Sequence changes in a minibinder against a DUF3574 domain-containing protein

The target, a DUF3574 domain-containing protein from Cyanophyceae, posed a largely polar problem. Its site set a strand with exposed backbone groups beside a helix rich in charged and amide side chains. A binder had to replace the hydrogen bonds these groups make with water while burying the nonpolar surface between them.

Target sequence: MTPVDIKRLVQAQSSSTSTVSGQEDIIVKEELYFGLSKPGGKIVSELEWQQFLNNVITPRFREGFTVMNANGQYLSRNGKLIRENTKLVILIYQKHSHKNVQIQEAIAKYKQMFQQESVLRVTSNVKLSF

Starting binder, 93 residues: GFTLSPNIPLSDKSDEELLEIFQELYDLIDEDDEDVSDAATNMIVDLVIQDTAAAGKIMNKLAKNKKYRKKIIELIEKLVESNPELKEKLKIN

Predicted structure:
Amino acid sequence: MTPVDIKRLVQAQSSSTSTVSGQEDIIVKEELYFGLSKPGGKIVSELEWQQFLNNVITPRFREGFTVMNANGQYLSRNGKLIRENTKLVILIYQKHSHKNVQIQEAIAKYKQMFQQESVLRVTSNVKLSF
Amino acid sequence: GFTLSPNIPLSDKSDEELLEIFQELYDLIDEDDEDVSDAATNMIVDLVIQDTAAAGKIMNKLAKNKKYRKKIIELIEKLVESNPELKEKLKIN
């Protein structure tokens, strides 16, 4: 994978941020799409999902996160319709709080545990209001 | 922006191929562009979690080169902090 390809795949800077006296002013939203299909027609069970969430996600994101049930759909290379149940995990954190490695650890562990080829990670800059 | 988190399989690659891959990734960590550096870091994390023993062996070989040694040790320290179970397989001589 080349540096240019990496840059094209990571598009996070759509929001304006104030300069600077606090780097913590930059807030990141991560959307992680964990597919629930496994090889051989098997699925990630709700028990397996809860164990992953409790043992891997929660310890890395003690501040909290949101989980949603979702469905993905796409056409395969030969035109076959593919549908997959998905868990969407939403994380919100300050950019300079050193979360990137922890997020990647969670993704890598998911791929290993459930024989996934990839996990979609969507990153954006956001503003919070309370 | 979005990122797919692809697998680079280790099991079908020679030690020489893996050294070249890890060397390129550690070179990319030094890039001024934070997005490039982060993506390279992410790929190393994926490889280490995929097969910790194999990645550890290769990083030990690469760490003999002083150009890469400090970066390798720094990344391993971060990984072991979050994943103490990896410590023995990631020990750098």

All structures and outcomes here were computed, and none was measured by experiment. Each mutant was made from the best design so far, called the parent, and compared with it. Changes always refer to the binder.

1. The first mutant combined G1A, N7V, A39S and V45S. Strand residue G1 had paired with the backbone of target T123, and loop residue N7 had hydrogen-bonded to target K111. In helix 2, V45 had rested on target Q104 and E105, while A39 had no steady contact. The mutant was predicted to bind far worse and was dropped. It could not be placed reliably. Losing the N7 amide and the nonpolar V45 surface may both have mattered.

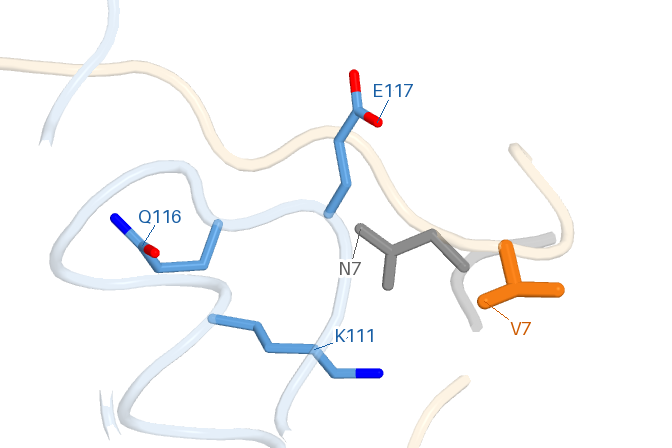
N7V laid onto the parent's pose near target K111, Q116 and E117, with the old side chain gray, the new one orange and target residues blue. Dashes in these pictures mark polar contacts in a single prediction; some don't hold up in repeat predictions, and the text doesn't count them.

2. S5V and N7S altered the loop after the binder's strand, where S5 had hydrogen-bonded to target Q104 and K111, and N7 to K111. The complex was predicted to be about equally stable, so the parent stayed. V5 lay against target R121, while S7 kept the K111 bond and reached the backbone of target E117. New contacts, including a salt bridge from binder D35 to target K95, perhaps offset the lost bonds.

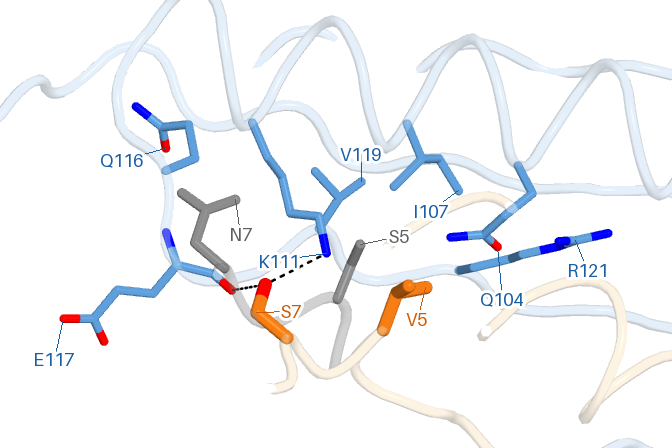
S5V and N7S with target Q104, K111, E117 and R121.

3. I49V and L79I changed two aliphatic residues. I49, in helix 2, had covered target A108 and K109, and L79, in helix 4, had leaned on target E105. The computed outcome was strongly negative for binding, and the mutant was discarded. No dependable pose emerged. Shortening one side chain and moving the other's branch point may have loosened the fit against the target helix.

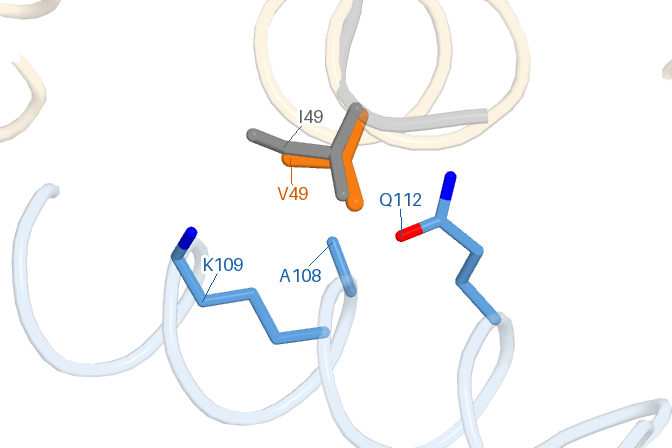
I49V laid onto the parent's pose beside target A108, K109 and Q112.

4. F2Y was paired with D38Y. The F2 ring had lain on target L120 and V122, and D38, in helix 2, against target N100. With these installed, the binder was predicted to be inferior, and the parent stayed. Its placement was uncertain. A bulky ring at 38 may have fitted poorly beside N100, though the changes were not separated.

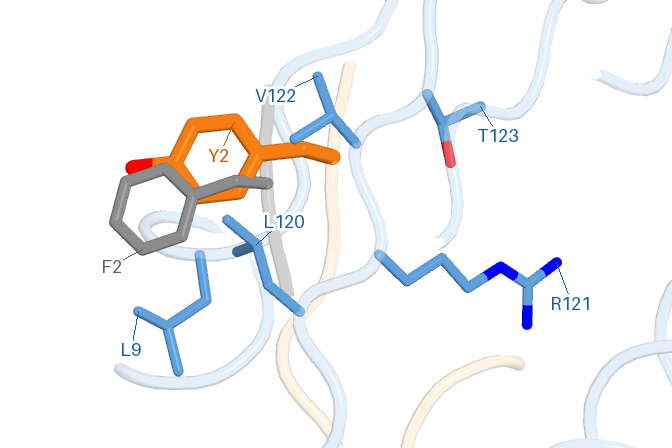
F2Y laid onto the parent's pose near target L120, R121 and V122.

5. D38E lengthened the acid beside target N100, and L79I reshaped the contact with target E105. Set against the parent, the mutant's predicted binding was far inferior, and it was not kept. It had no reliable pose. L79I had also appeared in mutant 3, which cast suspicion on it without clearing D38E.

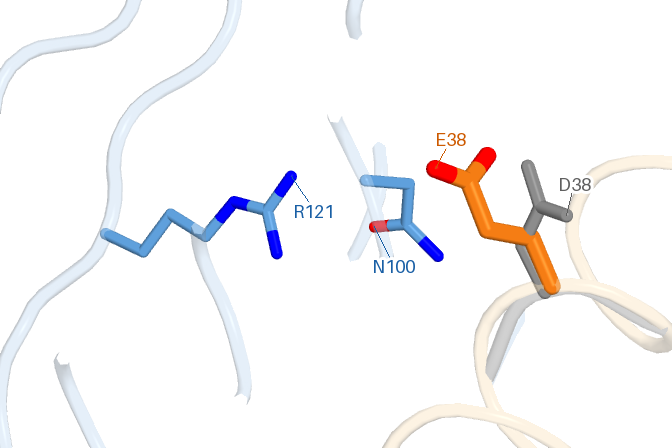
D38E laid onto the parent's pose near target N100 and R121.

6. M43I and V45S both lay in helix 2. M43 had made no steady contact, whereas V45 had touched target Q104 and E105. The pair was predicted to leave a much poorer binder and was dropped. The binding position was again unresolved. As in mutant 1, serine may have been too small and polar to cover the carbon stems of those target side chains.

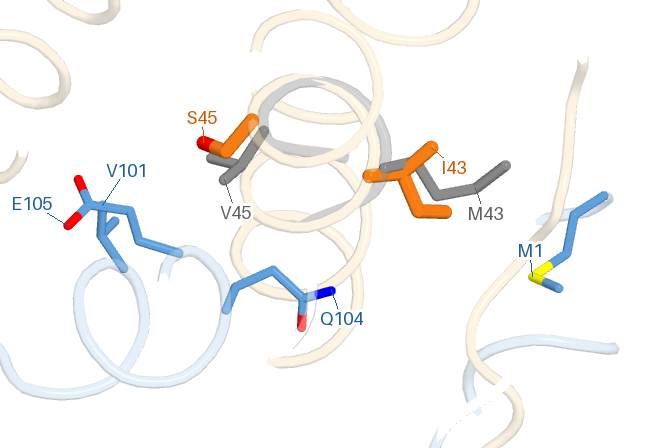
M43I and V45S laid onto the parent's pose near target M1, V101, Q104 and E105.

7. D33Q, D38H, V45H and S82Y came together. Loop residue D33 had lacked a steady partner, D38 had met target N100, V45 had met target Q104 and E105, and S82 had grazed target R60, Q102 and E105. The mutant was predicted to bind far worse and was set aside. No trustworthy pose was obtained. The added rings may have crowded the target helix.

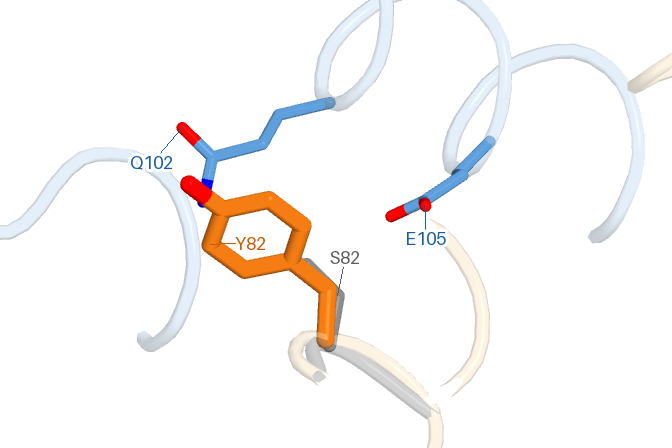
S82Y laid onto the parent's pose beside target Q102 and E105.

8. F2Y was combined with K78Q. F2 had covered target L120 and V122, and K78, in helix 4, had only brushed target E105. The complex was predicted to be more stable, and this mutant became the parent. Y2 kept the ring's contacts, and Q78 settled on target V101. The binder's loop gained backbone bonds to target K111 and E117, and binder I8 met target L9. Tyrosine was thus tolerated here, pointing toward D38Y as the trouble in mutant 4.

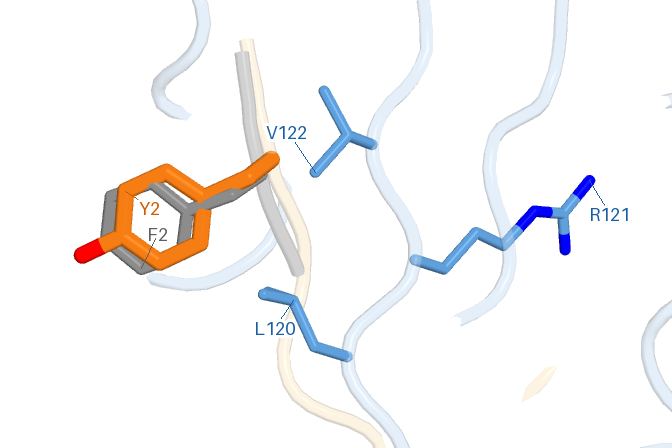
F2Y with target L120, R121 and V122, the old binder laid onto the new pose.

9. I8W and N83H changed two loop residues. I8 had touched target L9, and N83 had hydrogen-bonded to target R60, E105 and K109. The computed effect on binding was strongly negative, so the parent stayed. The pose was unreliable. Histidine may not have reproduced the amide's bonds to both acidic and basic partners, or tryptophan may have been too large.

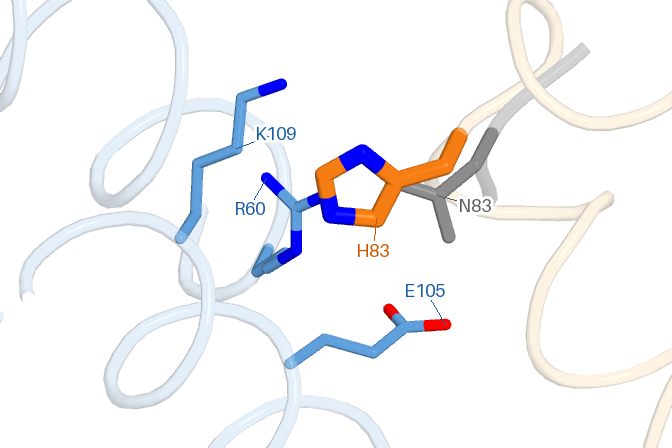
N83H with target R60, E105 and K109.

10. This mutant carried G1S, S5T, P6L and M43F. G1 had paired with target T123, S5 had bonded to target Q104, K111 and V119, and P6 through its backbone to K111. In this parent, M43 lay on target L9, V10 and Q13. The binder was expected to prove inferior and was dropped. S1 added a bond to T123, and F43 kept the methionine's partners. T5 touched target I107 and still bonded to V119, but lost Q104 and K111, while L6 made only glancing contact. Weaker loop anchoring was a plausible cause.

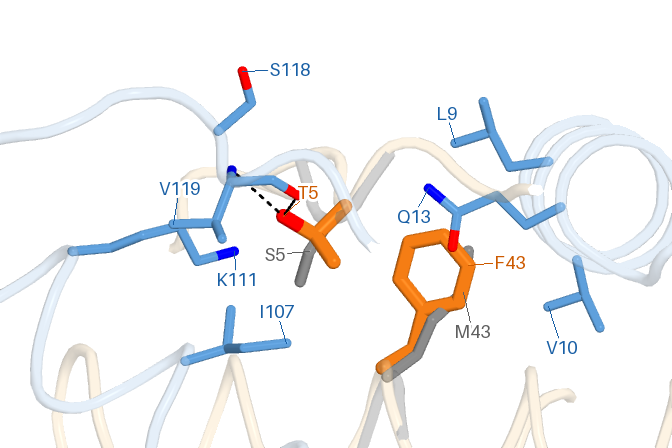
S5T and M43F with target L9, V10, Q13, I107, K111 and V119.

11. T3S, I21H, D35L and V45I were made together. T3 had paired with target R121 and touched target Q13, and I21, in helix 1, had rested on target I6. D35 had skimmed target S14, S16, S18 and K95, and V45 had met target Q104 and E105. Predicted binding was inferior, and the parent was retained. I45 additionally reached target V101, but S3, H21 and L35 held no steady contact. The pose shifted and binder residues 1 and 2 lost their strand contacts, which probably outweighed any gain.

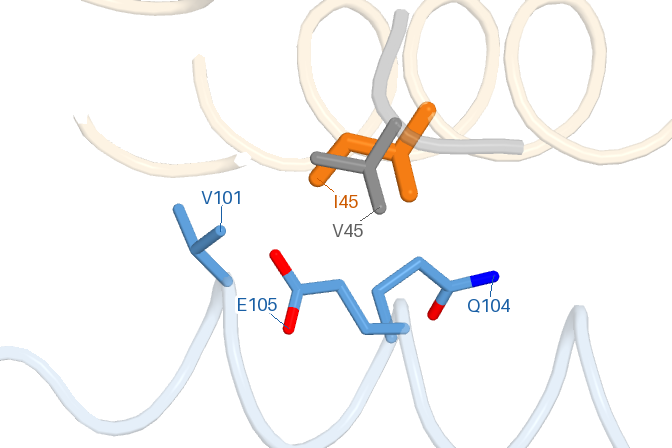
V45I with target V101, Q104 and E105.

12. G1S was paired with L4F. G1 had bonded to the backbone of target T123, and L4 had lain on target L120, with a backbone bond to target Q13. The changes were predicted to leave binding about unchanged and were not carried forward. S1 added bonds to target S15 and T123, and F4 kept the leucine's contacts. Binder M43 lost touch with target Q13, perhaps cancelling a small gain.

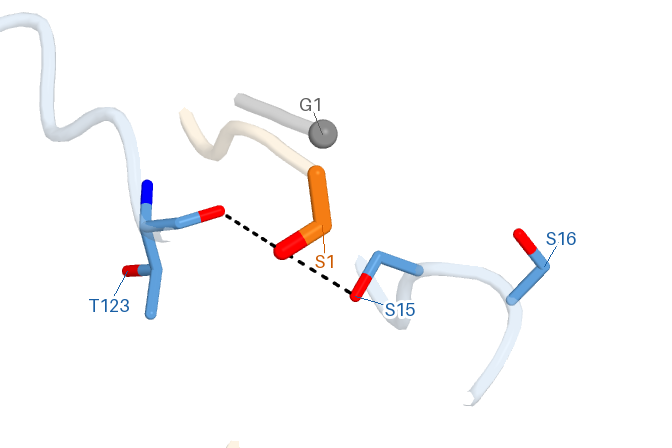
G1S with target S15, S16 and T123.

13. G1S, S5N, N7S and M43F were combined. G1 had paired with target T123, S5 had bonded to target Q104, K111 and V119, N7 to target K111, Q116 and E117, and M43 had covered target L9, V10 and Q13. The mutant was predicted to bind better and became the parent. S1 bonded to the backbones of target S16 and T123, S7 held K111, and F43 kept its patch. N5 touched target I107 while preserving the Q104 and K111 bonds. Since mutant 10 also carried G1S and M43F, the difference probably lay in the loop, where the amide kept bonds that threonine had lost.

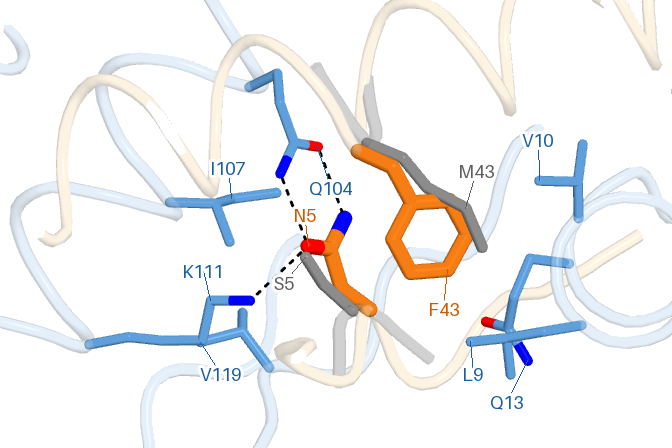
S5N and M43F with target L9, V10, Q13, Q104, I107 and K111.

14. N42I and L79R came next. N42, in helix 2, had hydrogen-bonded to target N100 and lain against target Q104, and L79 had touched target E105. The complex was predicted to be far less stable, and the parent stayed. The mutant could not be positioned with confidence. Isoleucine cannot supply the amide's hydrogen bond, and arginine may have fitted poorly despite the neighboring acid.

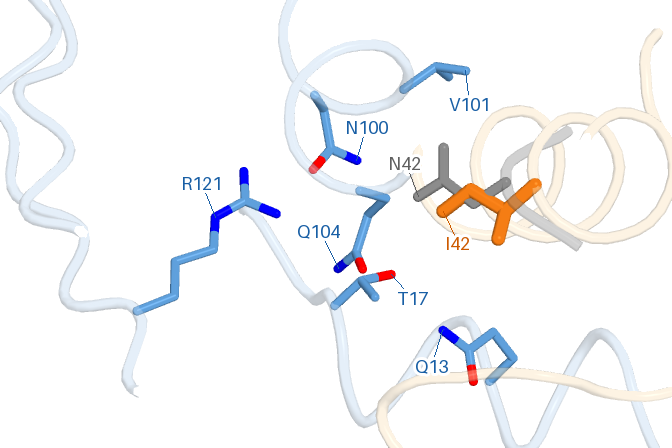
N42I with target Q13, N100, V101, Q104 and R121.

15. S1N was paired with E34Y. S1 had bonded to target S16 and T123 and touched target T17, while E34, in helix 2, had grazed target K95 and H96. The computed outcome was negative for binding, and both were dropped. N1 kept the backbone pairing with T123 but lost serine's additional bonds, and Y34 found no steady partner. A small hydroxyl may have suited the strand's end better.

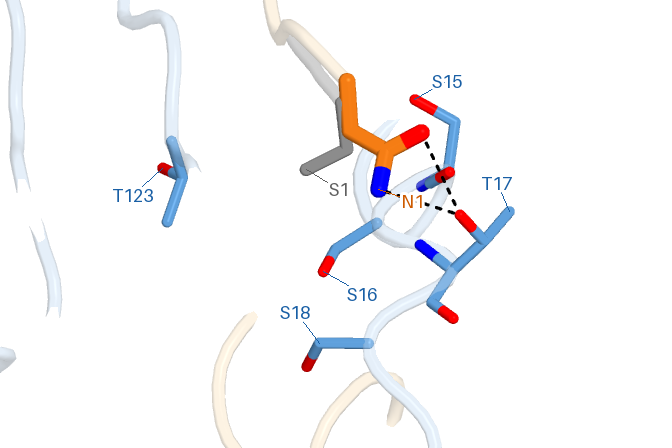
S1N with target S15, S16, T17 and T123.

16. L10I changed a loop residue without steady contact, and L28F a helix 1 residue that had rested on target K7 and V10. The binder was expected to prove superior and became the parent. I10 still had no steady partner, whereas F28 also reached target I6. Wider coverage of this nonpolar patch was the likeliest reason, although an indirect effect of L10I remained possible.

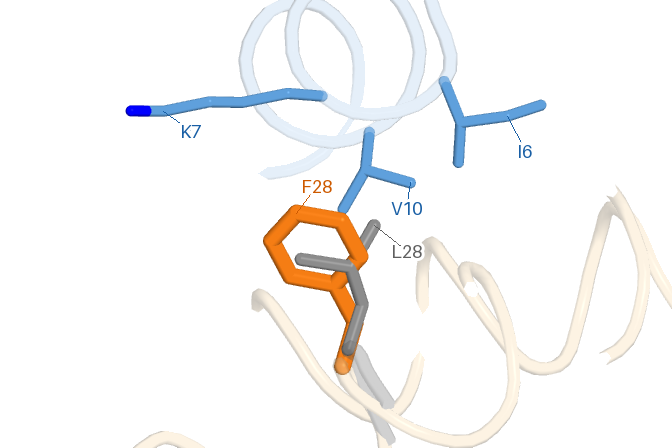
L28F with target I6, K7 and V10.

17. P6K, K71S and S82D were made together. P6 had brushed target Q13, K111 and E117. In helix 4, K71 had no steady contact, and S82 had hydrogen-bonded to target E105. Predicted binding was superior to the parent's, and all three were kept. K6 remained peripheral, S71 had no steady partner, and D82 sat against E105 despite their like charges. These contacts did not explain the gain, though binder Q78 now bonded to target H98 and regained target V101, which may have helped.

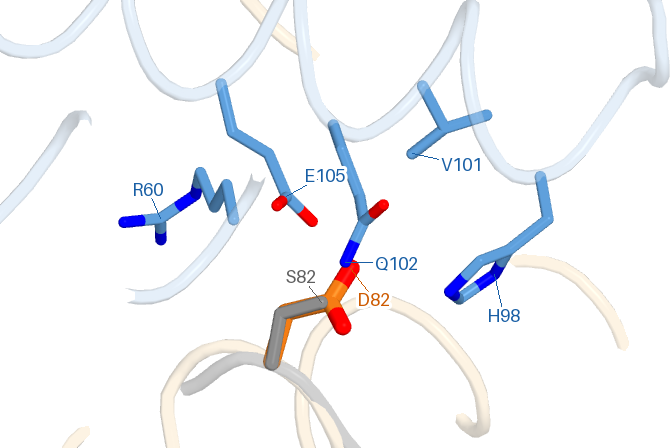
S82D with target R60, H98, V101, Q102 and E105.

Mutant 17 was the best design overall, with a confidently modelled interface and predicted binding far better than at the start. It carried G1S, F2Y, S5N, P6K, N7S, L10I, L28F, M43F, K71S, K78Q and S82D.

Final binder: SYTLNKSIPISDKSDEELLEIFQELYDFIDEDDEDVSDAATNFIVDLVIQDTAAAGKIMNKLAKNKKYRKSIIELIEQLVEDNPELKEKLKIN

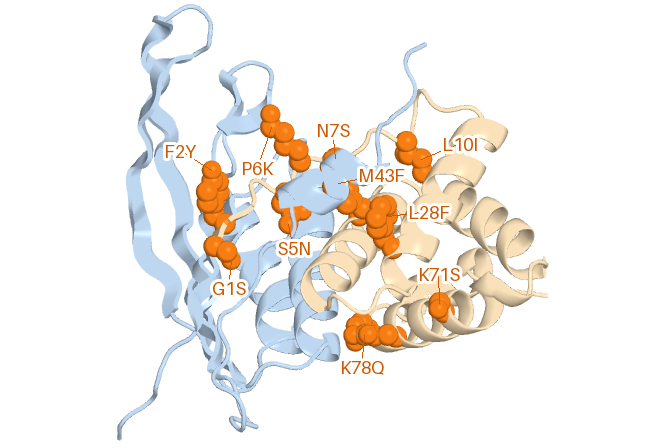
The final complex, with the target pale blue, the binder pale orange and side chains that differ from the start as orange spheres.

The predictions favored a binder whose first residues paired with target V119, R121 and T123, with serine at 1 and an aromatic ring at 2 over target L120 and V122. Asparagine at 5 and serine at 7 suited target K111, which also formed a salt bridge with binder D46. The target's N-terminal helix accepted nonpolar cover from binder I21, F28 and F43. Along the other target helix, the favored designs kept aliphatic V45, I49 and L79, and amides at 42, 78 and 83 for target N100, H98 and the R60, E105 and K109 cluster, respectively.

The predictions disfavored mutants with polar residues at 45, a shorter side chain at 49, larger ones at 38, or replacements for N42, L79 or N83. Every change was tested alongside others, so these preferences applied more firmly to the combinations than to any single position.